# Tuning a minibinder against a Rhodobacterales Tat pathway protein

The target is the Tat pathway signal sequence domain protein from Rhodobacterales.

Target sequence: MKIAAIIAYLLTSAIGAAAEDTNSNAQITVELNTIEPVETGCQATFLTTNEHKEDVEKIVFEAVLFDTEGAVVLLTLFDFGSIPAGRPRVRQFVIPQQDCDALGSILINGVTTCSGADLTASICEAGVVVLSRTDIELLG

Starting binder sequence: SSPEGERLKQALMRDGQARVDRMIAEGDVSPEKLAKVNFDMLATVHRIAPVLSEEDIAEIYRFMFKLGREVYEARQALGLDSLMGLTPN

A model of the two together, with the target as the first chain:
């Protein structure tokens, strides 16, 4: 059984039950735009947008990286910093010592931090939408 | 989970915690060293998977995220760059 399915199952089922009051139908879109080998590993470039009315001052994602056979190869945090309301941001991460060709998919497993006026990790996570322009799937 | 699986799970998590605690105590909190802890723990999970339940594996992964968060926070306290990232300016 795939390890990512276990983690996603445990985390997502707990969050989906608490729909009290949200101004937060707004989305935070995370697009995996490019994957490129670099000297120190594999560079992933993301494009993000924020539909909330408030600036995101800091957002940090939990991520699970899988190889092409579906095995977990890295569990990490991606600190995307700020994402101003209505203004896209590009963020790049180098996955150390990782062959890009061996990387099969990336799961955005959740949001550990989301700060800004009236923003919480739960509010931000509820609106996260992922997509990929690359052969590597972005899941979430 | 089996008694053997429980014992091995706890030993793995204790060893991982000890490595991260040492990194933080020494002020040596690089993303490369965290990735090495990750790789070593995942290699162990692969070897002992036959005695682990799905719940055991999920718990180990949540624990590994906790370790990553601790390193991230230690790096922030030292004023270092974001874990595993380049930030465009």
């Amino acid at each position: 059984m795939k390890i990512a399915a276990i983690i996603a199952y445990l985390l997502t089922s707990a969050i989906g039950a608490a729909a009290e009051d949200t101004n937060s139908n707004a989305q935070i879109t995370v697009e995996l735009n490019t994957i490129e080998p670099v000297e120190t590993g594999c560079q992933a470039t993301f494009l993000t947008t924020n539909e909330h009315k408030e600036d995101v001052e800091k957002i940090v994602f939990e991520a699970v990286l899988f190889d092409t056979e579906g095995a977990v190869v890295l569990l990490t945090l991606f600190d995307f910093g700020s994402i101003p309301a209505g203004r896209p941001r590009v963020r790049q991460f180098v996955i150390p010592q990782q062959d890009c060709d061996a990387l099969g998919s990336i799961l955005i497993n959740g949001v550990t931090t989301c700060s800004g006026a009236d923003l919480t990790a739960s509010i931000c996570e509820a609106g996260v939408v992922v997509l990929s322009r690359t052969d590597i799937e972005l899941l979430g | 989970s089996s008694p053997e699986g429980e014992r091995l799970k706890q030993a793995l998590m204790r060893d991982g915690q000890a490595r991260v605690d040492r990194m933080i105590a020494e002020g040596d909190v690089s993303p490369e060293k965290l990735a090495k802890v990750n790789f070593d723990m995942l290699a162990t999970v692969h070897r002992i998977a036959p005695v682990l339940s799905e719940e055991d594996i999920a718990e180990i992964y949540r624990f590994m995220f906790k370790l990553g968060r601790e390193v991230y926070e230690a790096r922030q306290a030292l004023g270092l760059d974001s874990l595993m990232g380049l930030t465009p300016n």

All structures and binding outcomes described here are computed predictions, not measurements.

## Step 1: E54N

Does E54N, in the binder's third helix, weaken or strengthen binding?

Result: Neither; predicted binding is steady. E54 only grazes target M1 and I6, and the uncharged asparagine makes no lasting contact. Binder L86 also loses its packing against target Q92, at no evident cost. The negative charge seems dispensable, and the starting sequence remains the working design.

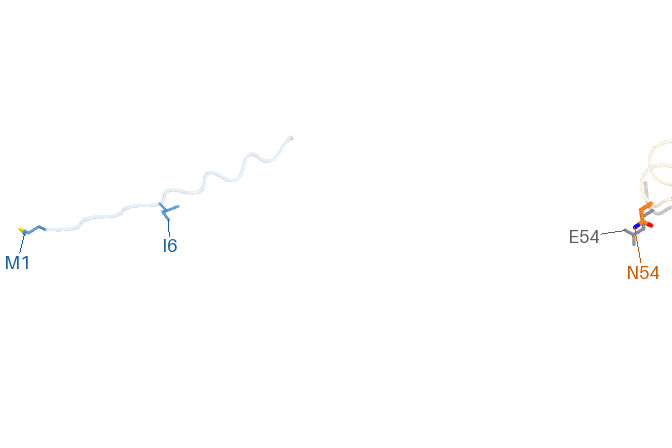
E54N near target M1 and I6, with the old side chain in gray, the new one in orange and target residues in blue. Here and below, any dashes link polar atoms that lie close in one sampled model; some don't hold up in repeat predictions, and the text doesn't count them.

## Step 2: Y72E

Does Y72E, further along the same helix, hurt or help?

Result: It hurts predicted binding. Y72 hydrogen-bonds to target K58 and D79 and rests against L77 and D79. The glutamate variant cannot be placed reliably on the target, so its contacts are unknown. Losing the ring and bringing a negative charge near target D79 are both plausible causes. Y72 stays.

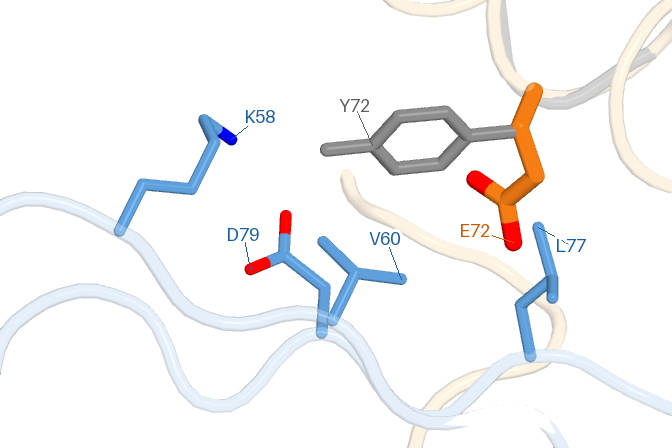
Y72E, overlaid on the working design's pose, with target K58, V60, L77 and D79.

## Step 3: M84F

What is the impact of M84F, in the binder's C-terminal loop, on binding strength?

Result: Predicted binding strength increases greatly. M84 lies against target T76, I95 and P96. Phenylalanine keeps T76 and P96, exchanges I95 for L74 and F93, and forms a backbone-to-backbone hydrogen bond with target V94. Elsewhere, binder F65 gains contact with target T76, and binder L86 with target Q43.

The rigid ring probably fills this largely nonpolar patch better than flexible methionine, settling the loop where its backbone can pair with a target strand. M84F enters the working design.

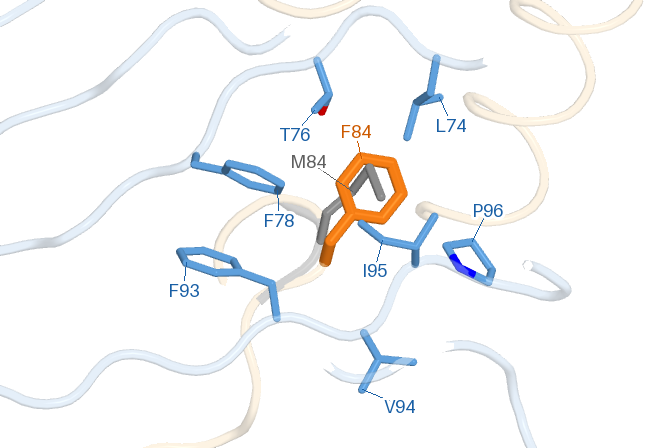
M84F among target L74, T76, F93, V94, I95 and P96.

## Step 4: E54K

Does E54K, a charge reversal in the binder's third helix, improve binding?

Result: No, it makes predicted binding worse. Neither glutamate nor lysine holds a contact with the target here, so contacts do not explain the loss. Since removing the charge in step 1 is tolerated, the added positive charge may be the trouble. E54 stays.

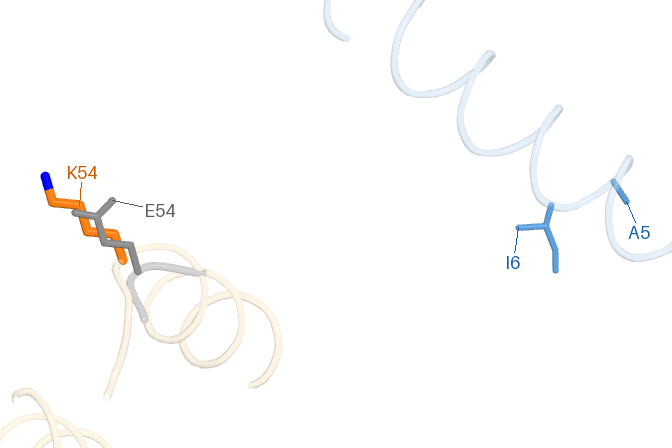
E54K beside target A5 and I6.

## Step 5: L86F

Should L86F, in the binder's C-terminal loop, go into an affinity-maturation round?

Result: No; it is predicted to undermine binding. L86 nestles against target Q43, Q92 and V94 and shares a backbone hydrogen bond with Q92. Phenylalanine keeps both interactions with Q92 but loses Q43 and V94. New contacts from binder T87 and P88 to target R91 evidently do not compensate. Branched leucine seems to fit this spot better than a flat ring, and it is retained.

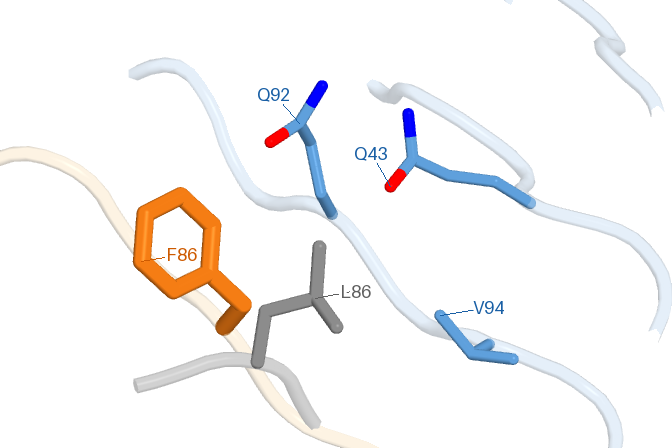
L86F with target Q43, Q92 and V94.

## Step 6: A49S

Gain, loss or no change from A49S, in the binder's second helix?

Result: A predicted loss. Neither residue engages the target consistently, although binder F84 loses contact with target F93. Serine favors helices less than alanine does, so the effect may pass indirectly through the binder's fold. The working design keeps A49.

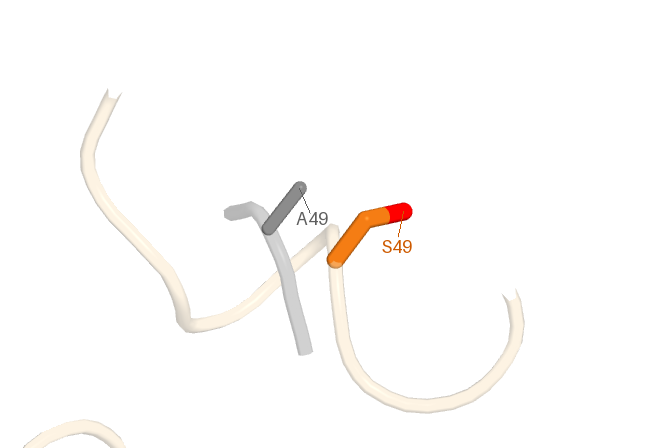
A49S, with no target residue close enough to be drawn.

## Step 7: F65N

Does F65N, in the binder's third helix, weaken or strengthen binding?

Result: It sharply weakens predicted binding. F65 spans two target strands, touching E62, A63 and V64 on one and L75 and T76 on the other. With asparagine, no dependable bound arrangement emerges. A small polar amide presumably cannot cover the surface that the ring buries. F65 stays.

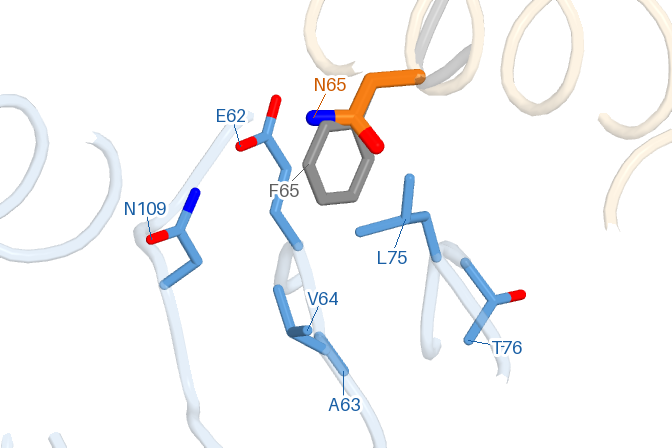
F65N, overlaid on the working design's pose, with target E62, A63, V64, L75, T76 and N109.

## Step 8: M64Y

Does M64Y, at the neighboring binder position, hurt or help?

Result: It hurts predicted binding badly. M64 sits against target L75, whereas tyrosine only brushes it. The bulky, stiff ring may be unable to follow the path that methionine takes, so a larger side chain ends up making less contact. M64 stays.

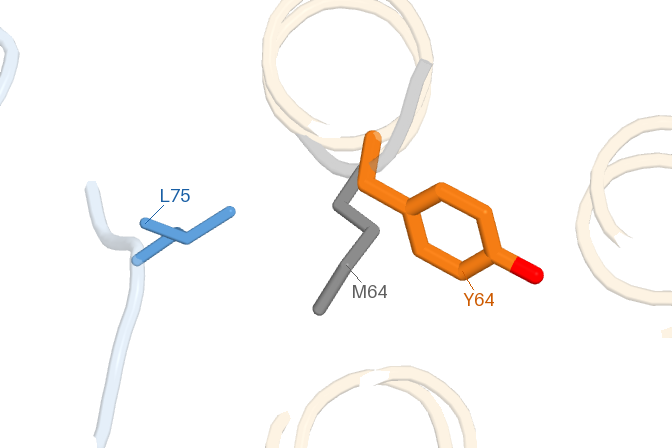
M64Y next to target L75.

## Step 9: L83V

How does L83V, in the binder's C-terminal loop, affect binding strength?

Result: Predicted binding strength decreases greatly. L83 lightly touches target T76, L77 and F93, and valine keeps only the first two. Binder L86 also loses its packing against target Q92. These changes are modest for so large a drop. Valine, shorter and branched close to the backbone, may disturb the loop that presents F84 and L86. L83 is retained.

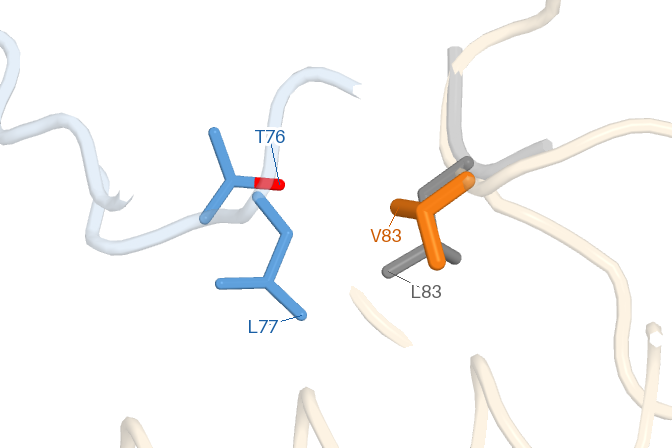
L83V near target T76 and L77.

## Step 10: P50F

Does P50F, in the binder's second helix, improve binding?

Result: No, modelled binding gets worse. Neither residue has a persistent target contact, so the interface offers no explanation. Proline restricts the backbone and may help shape this part of the binder. P50 stays.

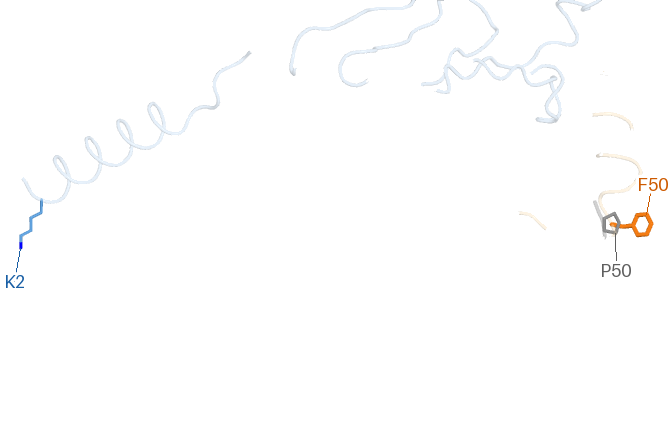
P50F with target K2.

## Step 11: H46L

Should H46L, also in the binder's second helix, go into an affinity-maturation round?

Result: No; it is predicted to undermine binding severely. H46 has only a glancing contact with target V72, and leucine has none that lasts. That hardly accounts for the size of the loss, though histidine may have a polar or structural role that leucine cannot fill. H46 stays.

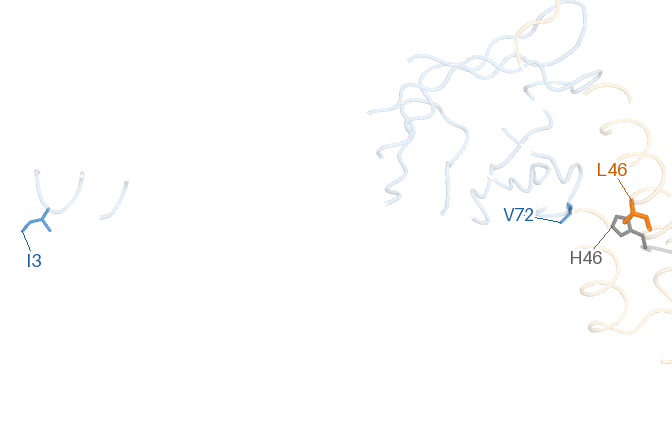
H46L near target I3 and V72.

## Step 12: F39R

Gain, loss or no change from F39R, earlier in the same helix?

Result: A predicted gain. F39 makes no sustained contact with the target. Arginine lies along target L74 and hydrogen-bonds to Q98 and the backbone of P96. Binder N38, L42 and Y61 also gain packing against target L75, L74 and I7, respectively.

Arginine seems suited to this boundary: its long carbon stem can cover nonpolar surface while its tip donates hydrogen bonds. F39R joins M84F in the working design.

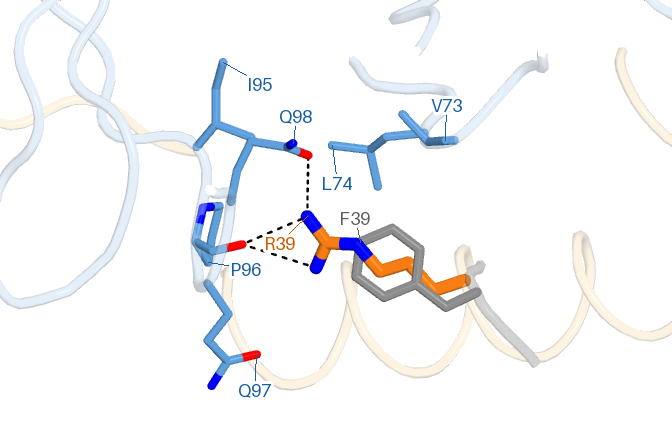
F39R with target V73, L74, I95, P96, Q97 and Q98.

## Step 13: R47K

Does R47K, in the binder's second helix, weaken or strengthen binding?

Result: Neither; computed binding holds about level. Both side chains are positive, and neither stays in touch with the target. Binder Y61 loses packing against target I7, and binder F84 against target F93 and V94, which suggests that those particular contacts matter little. The working design keeps R47.

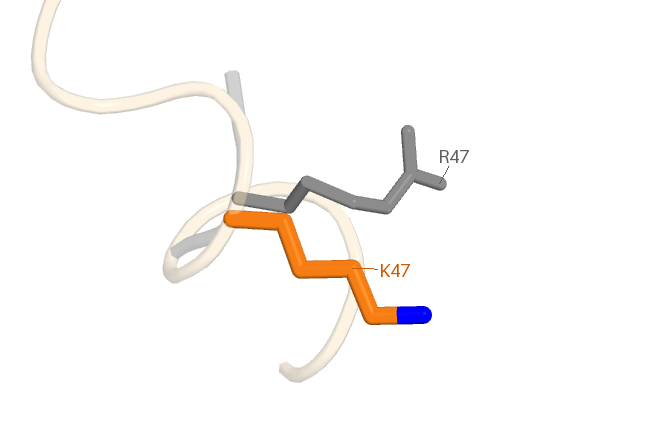
R47K, with no target residue near enough to show.

## Step 14: G68L

Does G68L, in the binder's third helix, hurt or help?

Result: It helps predicted binding. Glycine, lacking a side chain, scarcely reaches target L77, while leucine meets L75, T76 and L77. The gain comes despite lost packing between binder E32 and target P96, and between binder F84 and target F93 and V94.

Leucine probably fills a gap over the target strand, and it may also steady the helix better than flexible glycine. G68L is carried forward with M84F and F39R.

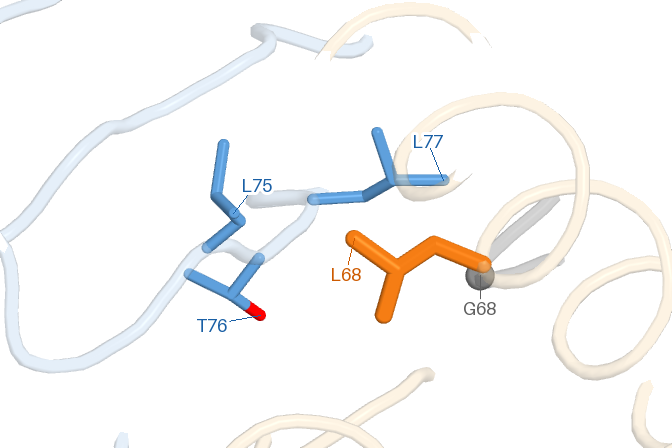
G68L beside target L75, T76 and L77.

## Step 15: Q76L

What does Q76L, late in the binder's third helix, do to binding strength?

Result: Predicted binding strength is essentially unaffected. Glutamine and leucine both just skim target K58, and a new contact between binder Y61 and target V72 brings no clear benefit. There seems to be little for a nonpolar side chain to bury here. Q76 stays.

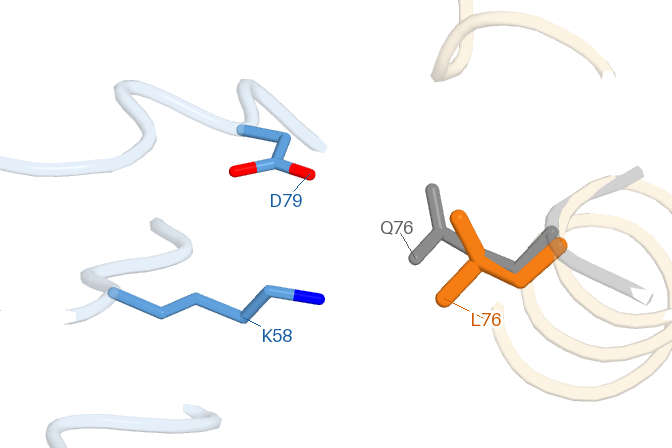
Q76L near target K58 and D79.

## Step 16: L42F

Does L42F, in the binder's second helix, improve binding?

Result: No, it is predicted to make binding worse. L42 covers target V72, V73, L74 and L75, and phenylalanine loses V73 without adding a partner. Both side chains are hydrophobic, so shape is the likely difference. L42 is retained.

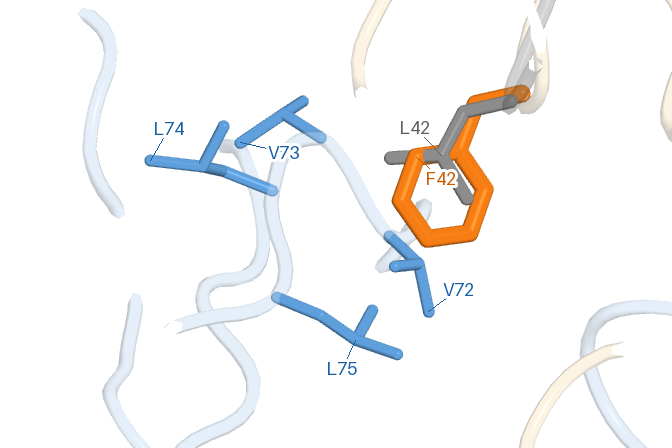
L42F with target V72, V73, L74 and L75.

## Step 17: F84Y

Should F84Y, in the binder's C-terminal loop, go into an affinity-maturation round?

Result: Optional; predicted binding seems unaffected. Tyrosine keeps phenylalanine's contacts with target T76 and P96 and the backbone hydrogen bond to V94, but loses L74. Either ring appears to serve, with no net benefit from the hydroxyl. The working design keeps F84.

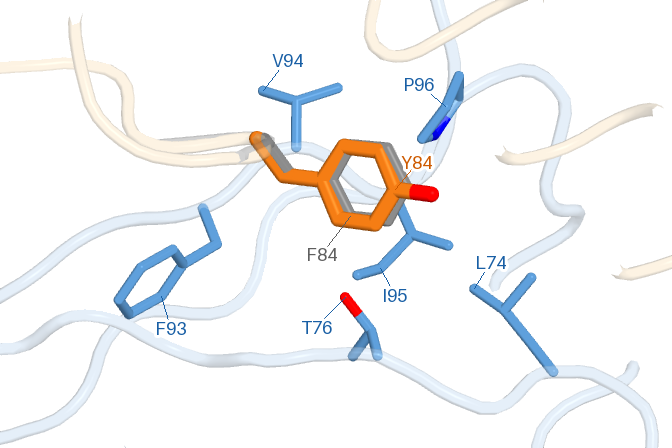
F84Y among target L74, T76, F93, V94, I95 and P96.

## The final design and what this target wants

The best design carries F39R, G68L and M84F, and is predicted to bind far better than the starting one.

Final sequence: SSPEGERLKQALMRDGQARVDRMIAEGDVSPEKLAKVNRDMLATVHRIAPVLSEEDIAEIYRFMFKLLREVYEARQALGLDSLFGLTPN

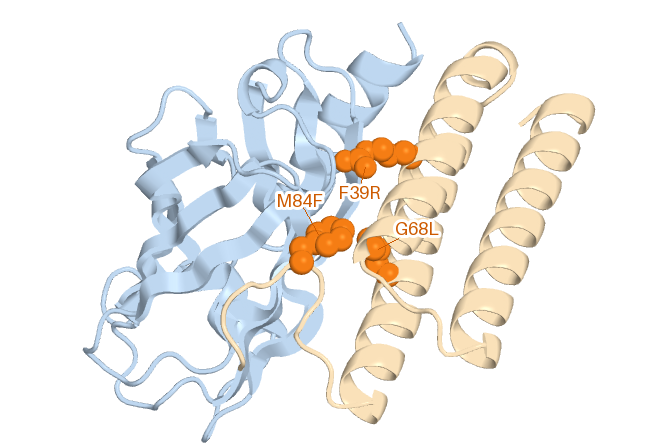
The final complex, with the target in pale blue, the binder in pale orange and the side chains from F39R, G68L and M84F as orange spheres.

The predictions favor close nonpolar coverage of the target's stretch from V72 to L77. The binder supplies it with leucine at 42, flexible methionine at 64, phenylalanine at 65 and leucine at 68. In the binder's C-terminal loop, they favor leucine at 83 and 86 and phenylalanine or tyrosine at 84, with the backbones of 84 and 86 bonding to target V94 and Q92, respectively.

Polar interactions border this surface. Arginine is favored at binder position 39, where it reaches the backbone of target P96, and tyrosine at 72, where it bonds to target K58 and D79. Binder N38 also hydrogen-bonds to the backbone of target L75, and binder R69 forms a salt bridge with target E62, although no step tests either position.

The predictions disfavor aromatic replacements at binder positions 42, 64 and 86, valine at 83, and exchanging the rings at 65 and 72 for smaller polar or acidic side chains. They also favor keeping binder H46, A49 and P50 and avoiding lysine at 54, even though these positions make little direct contact. Overall, they reward added bulk where there appears to be room, and the existing shape where a side chain already fits.